# Side-chain substitutions in a minibinder against a YrdC-like domain-containing protein

The target was a YrdC-like domain-containing protein from Campylobacterota.

Target sequence: MNNKVFLTQTDTTIGFVSQNADKLTQIKQRPPHKYYIKAVNSLDTLKTFTRVPQKHKKRVRRAKKTTFIMPDGDSYRVIKDKHHLLLLDRLKWAYTTSANLSNEAYDESFARKMADVIIEPIQENRQASSIYRLGKKTLRKIR

Starting binder sequence: MMTIRFESPARGRSGPRRYRFTATVDDDGKSAVVEINSKNGVLRVLIKANSLEALLALIEELRGFLEELERESQ

Backbone model:
């Protein structure tokens, strides 16, 4: 499963989800070195990747549909959606991106063709996540 | 059409099972619908592979993930 690309209804968009960033980059036809959000199943999993400022631990654990840019510069989201957690509790973490070519709208035929595994149901794109940048004691809303 | 079914052991001799796993392989032997029913909810998965052997390996990998999750949640 570590090298599979999943098509799934995430907590936000219909997404490509994979631990293999290179496959995501290839499918989306993006330049190399593009960074993806790391979706994680829990705060405990998040702590294996980055230090969570003590000031923000409860906020990060409780937030829904929220992406945090940590002091290390990487972007993370702790998933709360019960359905998406059925997958993510198995993987623990995955890179997540919208299931479309860059700068294009969602196309079901393209998305189903490119994915190795399709998690149903896939019904609708939801609202994008909020994004906050976290410092040790600071919080800045990005969108 | 081929149907593959796995169920966890019952809790105790007569208790409820923790999950039911069903895979329905299409006639071409290269795609399947997998349904996982557990206390955590219902997950429906579509998978494809280049051969029946690869498809069955993927089905078994999915089943292993479910079984591991159920052990950890105890």
């Amino acid at each position: 499963m570590n090298n599979k690309v999943f098509l799934t209804q995430t907590d936000t968009t219909i997404g490509f989800v994979s631990q293999n960033a290179d496959k995501l980059t290839q499918i989306k036809q993006r330049p190399p070195h593009k960074y993806y959000i790391k979706a994680v199943n829990s705060l405990d999993t998040l702590k294996t990747f980055t230090r969570v400022p003590q000031k923000h631990k409860k906020r990060v654990r409780r937030a829904k549909k929220t992406t945090f840019i940590m002091p290390d510069g990487d972007s993370y989201r702790v998933i709360k959606d019960k359905h998406h957690l059925l997958l993510l509790d198995r993987l623990k973490w995955a890179y997540t991106t919208s299931a479309n070519l860059s700068n294009e709208a969602y196309d079901e035929s393209f998305a189903r063709k490119m994915a190795d595994v399709i998690i149903e149901p896939i019904q609708e794109n939801r609202q994008a996540s909020s994004i906050y940048r976290l410092g040790k004691k600071t919080l800045r809303k990005i969108r | 059409m081929m149907t593959i079914r796995f169920e966890s052991p019952a809790r105790g001799r007569s208790g409820p099972r923790r999950y039911r796993f069903t895979a329905t392989v299409d006639d071409d032997g290269k795609s399947a619908v997998v349904e996982i029913n557990s206390k955590n909810g219902v997950l429906r998965v579509l998978i494809k592979a280049n051969s029946l052997e690869a498809l069955l390996a993927l089905i078994e990998e999915l089943r292993g993930f479910l079984e591991e999750l159920e052990r950890e949640s105890q």

All structures and binding outcomes described here were computed, not measured.

(1) The substitutions R44K/E68D lowered predicted affinity relative to the starting design, which served as the first reference. Binder R44, on strand 4, had lain against target E120, joined to it by backbone hydrogen bonding and a salt bridge. Binder E68, on helix 1, had no steady partner. The variant could not be placed on the target with confidence, so its contacts were unknown. Lysine keeps the positive charge but lacks the broad guanidinium group that pairs well with a carboxylate. This may have mattered, although the effect of E68D was not separated.

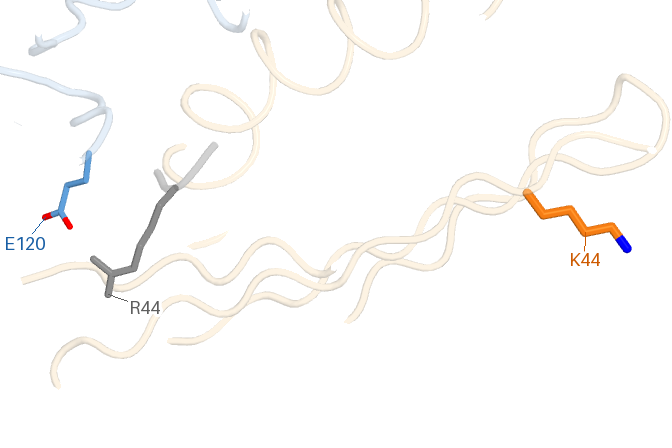
R44K near target E120, with the variant laid onto the reference pose, the old side chain in gray, the new one in orange and the target residue in blue. Dashes in these pictures mark polar contacts in a single prediction; the text follows the consensus of the predictions, so the two can differ.

(2) R44L/V45S, at adjacent positions of strand 4, was predicted to diminish binding. Leucine could not preserve the salt bridge from binder R44 to target E120, and serine put a small polar group where binder V45 had rested against target I119. No reliable complex emerged, and the loss could have come from the missing charge, the reduced nonpolar surface or both.

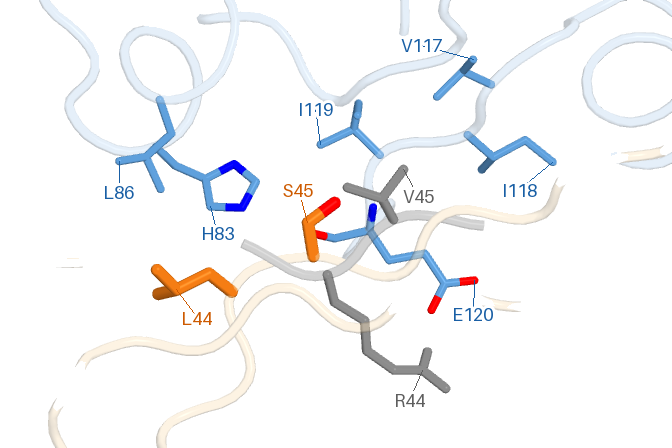
R44L/V45S laid onto the reference pose, with target H83, L86 and V117 through E120.

(3) With L43I/L62K, computed binding went down. In the reference, binder L43 on strand 4 had touched target L86 and I119, while binder L62 on helix 1 had met target M1. Isoleucine moves the side-chain branch closer to the backbone, and lysine brings a charge into a nonpolar contact. Either could have disturbed the fit, but the variant's position was too uncertain to show how.

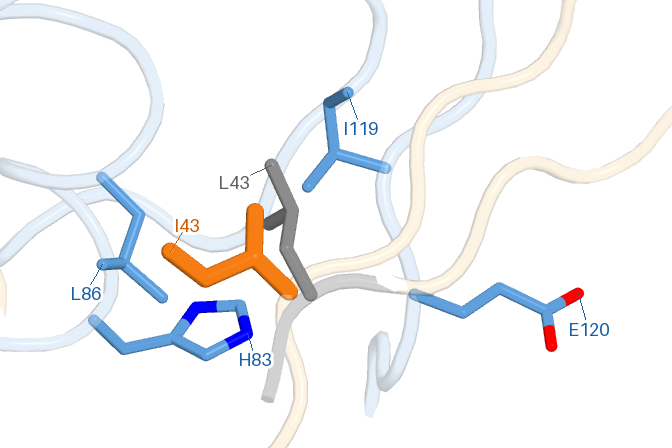
L43I superimposed on the reference pose, beside target H83, L86, I119 and E120.

(4) N40D/I47K gave a predicted loss. Binder N40, in a loop, had only grazed target L86, whereas binder I47 on strand 4 had made hydrophobic contact with target V117. Both substitutions introduced charges, and the cost of drawing lysine out of water beside a valine was one plausible cause. The pair was not separated, however, and yielded no trustworthy bound structure.

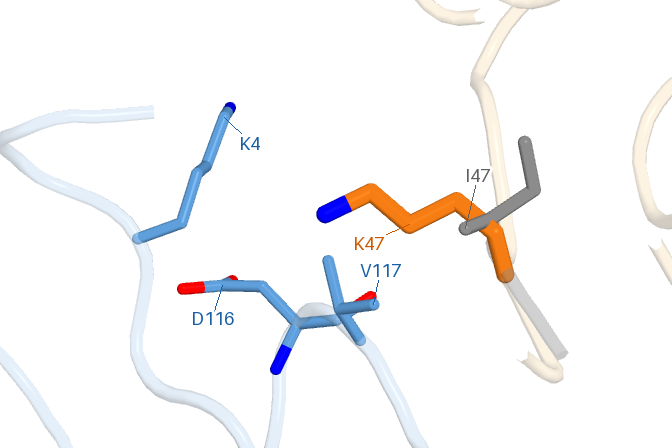
I47K laid onto the reference pose, near target K4, D116 and V117.

(5) E72A, on helix 1, was predicted to be damaging. Binder E72 had formed a salt bridge with target K92, which the methyl group of alanine could not replace. The variant had no well-defined placement, suggesting that the starting arrangement relied in part on this charge pair. The starting design remained the reference.

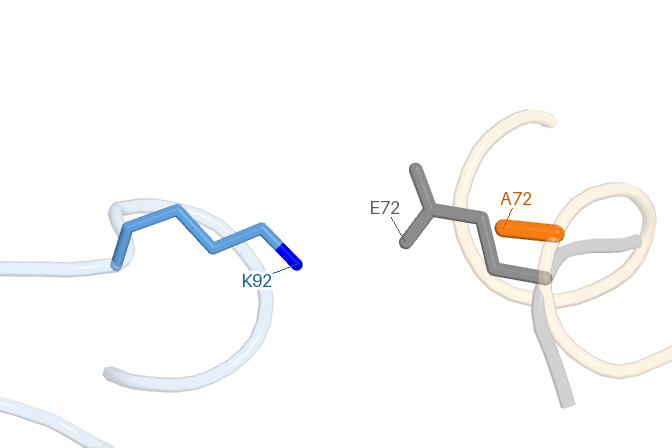
E72A and target K92, with the variant overlaid on the reference pose.

(6) L43F/E72A was predicted to boost binding greatly and became the new reference. The binder shifted on the target. Where binder L43 had touched target L86 and I119, F43 lay against target H83 and P121, whose rings offer suitable surfaces for an aromatic side chain. Binder A72 met target L86 in place of the former salt bridge to target K92. Binder K48 gained hydrogen bonds to the backbone of target K113 and A115, along with backbone pairing to target D116. In exchange, binder V45, I47 and F65 lost their packing with target I119, V117 and M1, respectively. Since only L43F distinguished this variant from variant 5, phenylalanine made the difference when A72 was present, probably by favoring the shifted arrangement. Whether it would have done so alongside E72 was not tested.

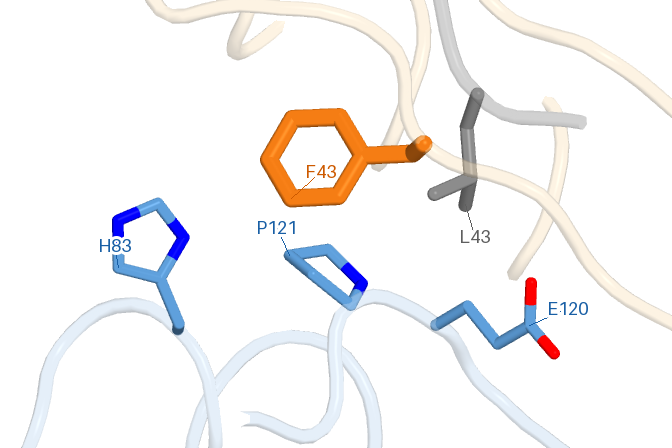
L43F with target H83, E120 and P121, the earlier binder laid onto the new pose.

(7) Predicted affinity was far lower when I47R/F65D was added. In the shifted reference, binder I47 had only brushed target D116 and V117, but binder F65 on helix 1 had nestled among target L86, L87, R90 and I119. Exchanging that ring for a short carboxylate probably left a largely hydrophobic patch poorly covered. The arginine may also have contributed, and no dependable complex was obtained to clarify its role.

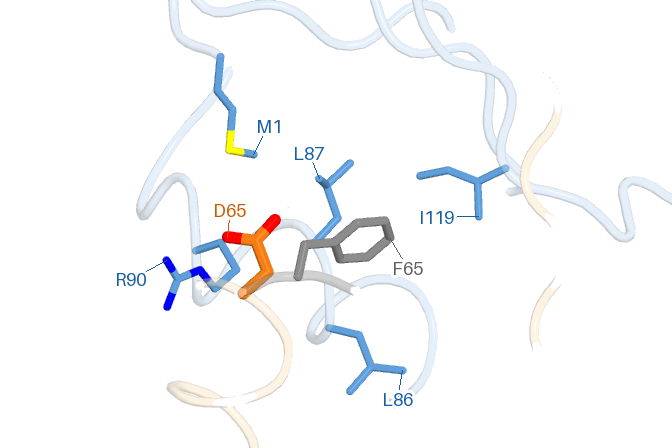
F65D laid onto the reference pose, among target M1, L86, L87, R90 and I119.

(8) V45F produced a large predicted loss. Binder V45 had made only glancing contact with target V117 and I118, whereas the phenylalanine pressed against target V117 and I119. Binder F43, I47 and E61 also gained contact with target L86, V117 and M1, respectively. However, binder F43 lost target P121, and binder L62 lost target F6 and V117. The larger ring appeared to win its contacts by displacing better ones elsewhere, a sign that a lightly engaged side chain need not have room to grow.

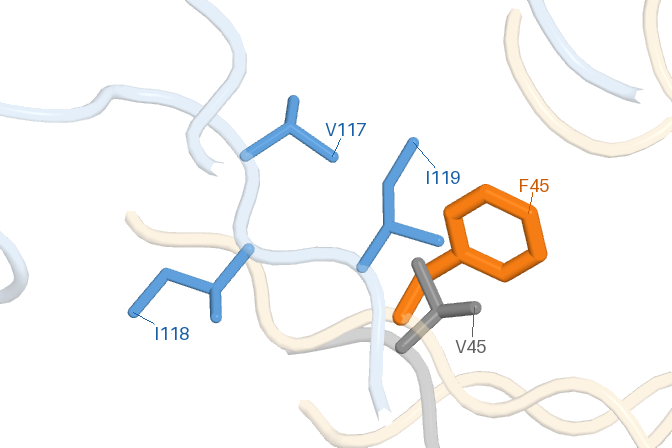
V45F beside target V117, I118 and I119.

(9) L62V was predicted to be tolerated, with essentially no change in binding, and the reference was retained. Binder L62 had reached target M1, F6 and V117, while the shorter valine only skimmed M1. Neighboring binder E61 gained packing against target M1, which may have compensated. The result suggested that the lost L62 contacts were not enough to explain variant 8.

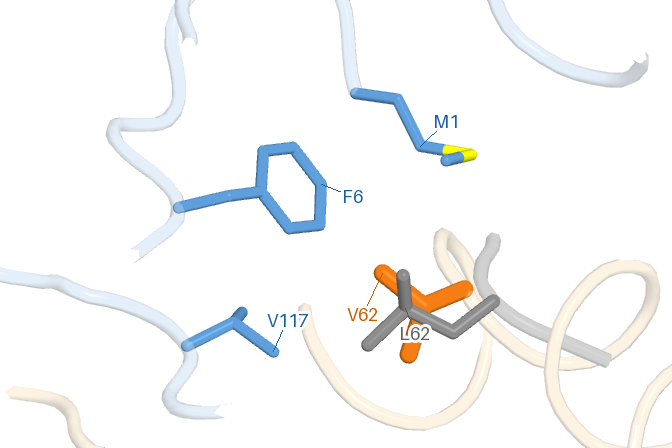
L62V with target M1, F6 and V117.

(10) Computed binding went down sharply with V45M. The light contact of binder V45 with target V117 and I118 gave way to a complex too uncertain to interpret. Methionine is flexible and nonpolar, yet it fared poorly, as phenylalanine had. Both results pointed to a preference for a compact side chain here, and the β-branched shape of valine also suits a strand.

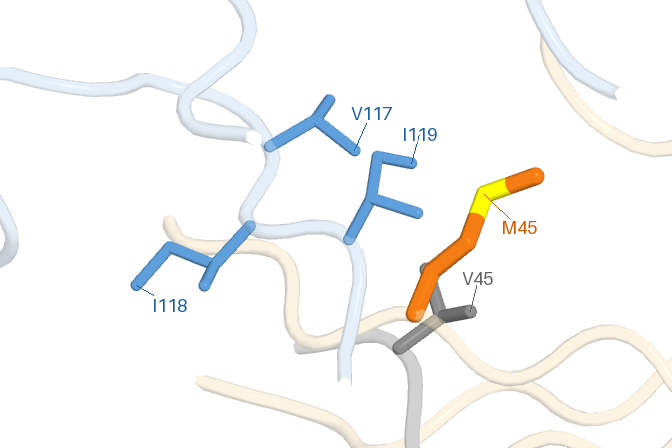
V45M next to target V117, I118 and I119.

(11) R44K, this time alone, was predicted to be severely damaging. Binder R44 had kept its backbone pairing, packing and salt bridge with target E120 through the shift, but the lysine variant found no convincing placement. Positive charge alone was evidently insufficient. The likely difference lay in the longer reach of arginine and its flat array of hydrogen-bond donors, which matches the geometry of a carboxylate.

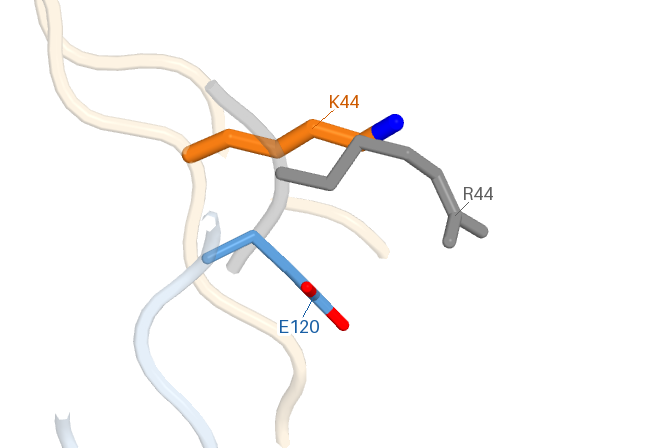
R44K beside target E120.

(12) For R44K/L58F, predicted affinity was much lower. Besides altering the partner of target E120, this variant placed a bulky ring on helix 1 where binder L58 had leaned against target K4. Its contacts could not be assigned reliably. Because R44K alone had caused a large predicted loss, the result showed only that L58F did not rescue it.

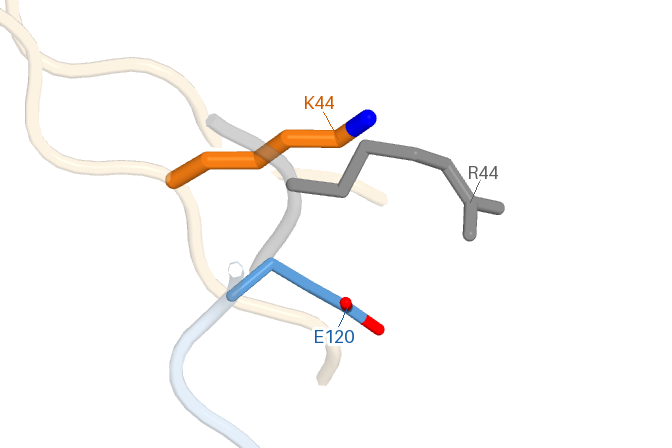
R44K from the R44K/L58F variant, with target E120.

(13) F65N/E68Y, both on helix 1, was predicted to diminish binding greatly. Binder F65 had covered target L86, L87, R90 and I119, while binder E68 had scarcely reached target L86. The bound arrangement of the variant was unresolved. As in variant 7, a small polar replacement for F65 was a likely cause. An aromatic ring one helical turn away did not compensate and may have carried a cost of its own.

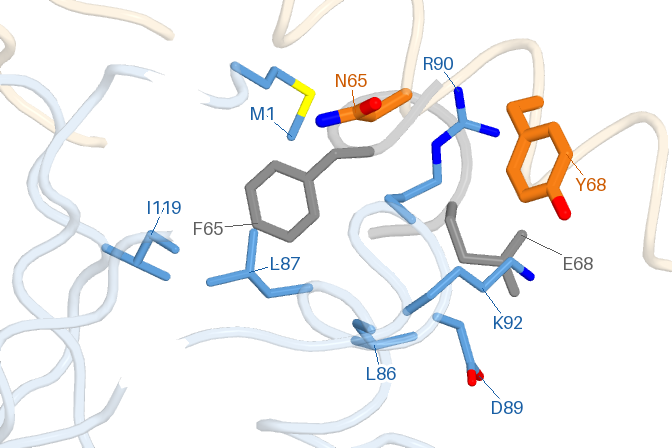
F65N/E68Y overlaid on the reference pose, with target M1, L86, L87, D89, R90, K92 and I119.

(14) A72T brought a steep fall in computed binding. The methyl group of binder A72 had sat against target L86, and no secure placement was found with threonine. Threonine is larger, carries a hydroxyl and is less favorable in a helix, so it may have crowded this contact or unsettled the end of helix 1.

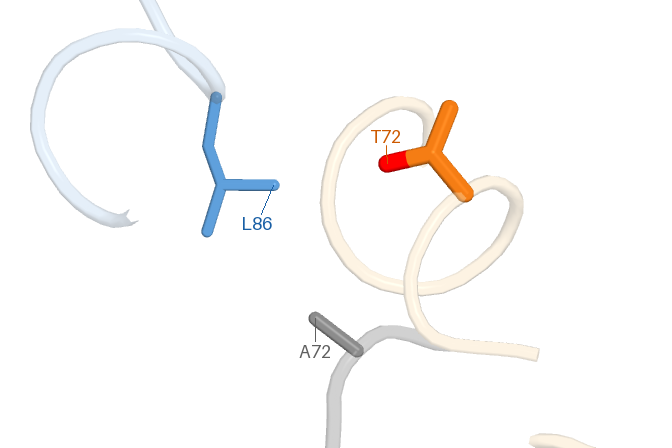
A72T laid onto the reference pose, beside target L86.

(15) With L58A/F65R, predicted affinity was far lower. Alanine trimmed the binder side chain that had met target K4. Arginine replaced the binder ring that had lain among target L86, L87 and I119, and would have brought a positive charge close to target R90. Lost hydrophobic contact and charge repulsion were both plausible, but the model was too uncertain to confirm either, and neither substitution was tested alone.

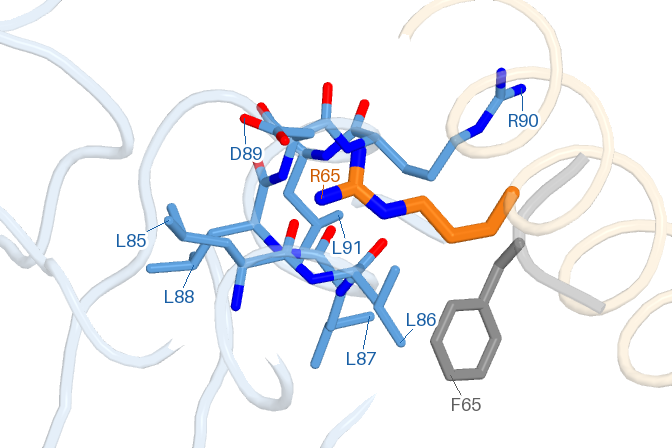
F65R superimposed on the reference pose, with target L85 through L91.

(16) E68A was predicted to be advantageous and was carried forward in the new reference. Binder E68 had made marginal contact with target L86, and A68 made similarly faint contact with target L86 and R90, so the contacts did not explain the gain. Alanine may have stabilized helix 1 or spared the cost of holding a carboxylate at the edge of a hydrophobic patch.

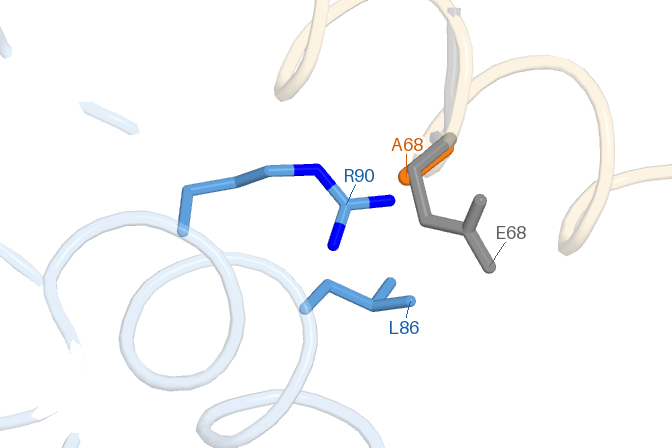
E68A near target L86 and R90.

(17) F65T lowered computed binding and was not retained. In the new reference, binder F65 had spanned target L86, L87 and I119, whereas threonine reached only L87. Binder L69 gained contact with target L86, but this apparently did not replace the coverage that the aromatic ring had provided.

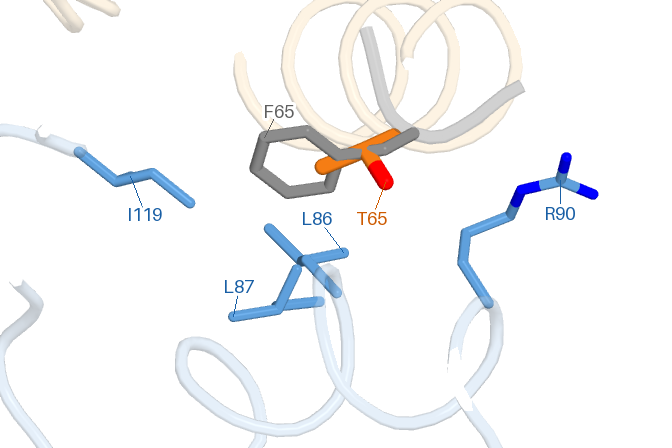
F65T with target L86, L87, R90 and I119.

The best design overall was variant 16, which carried L43F/E68A/E72A. Its predicted affinity was far higher than that of the starting design, and its interface was modelled with confidence.

Final binder sequence: MMTIRFESPARGRSGPRRYRFTATVDDDGKSAVVEINSKNGVFRVLIKANSLEALLALIEELRGFLEALERASQ

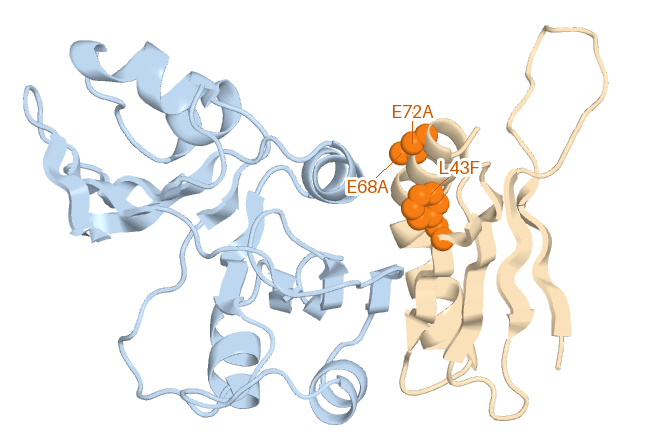
The whole final complex, with the target in pale blue, the binder in pale orange and the side chains that differ from the start as orange spheres.

The predictions favored a binder that paired one strand with the target's backbone and laid a helix over the adjoining hydrophobic surface. On the strand, binder R44, L46 and K48 paired with target E120, I118 and D116, respectively, and K48 also hydrogen-bonded to the backbone of target R112, K113 and A115. Binder positions 46 and 48 were never varied, so their side-chain preferences remained open. The favored choices at the other strand positions were phenylalanine at 43 against target H83 and P121, arginine at 44 for target E120, and a compact valine at 45.

On the binder helix, the predictions favored a broad hydrophobic ring at 65 across target L86, L87 and I119, alanine at 68, and alanine at 72 when F43 accompanied it. Binder position 62 accepted leucine or valine. The predictions argued against lysine at binder position 44, larger side chains at 45, threonine at 72, and polar or charged residues at 65, although only threonine was tested there alone. Charged residues at binder positions 47 and 62 and replacements of L58 appeared only in double substitutions with predicted losses, which made the case against them less certain.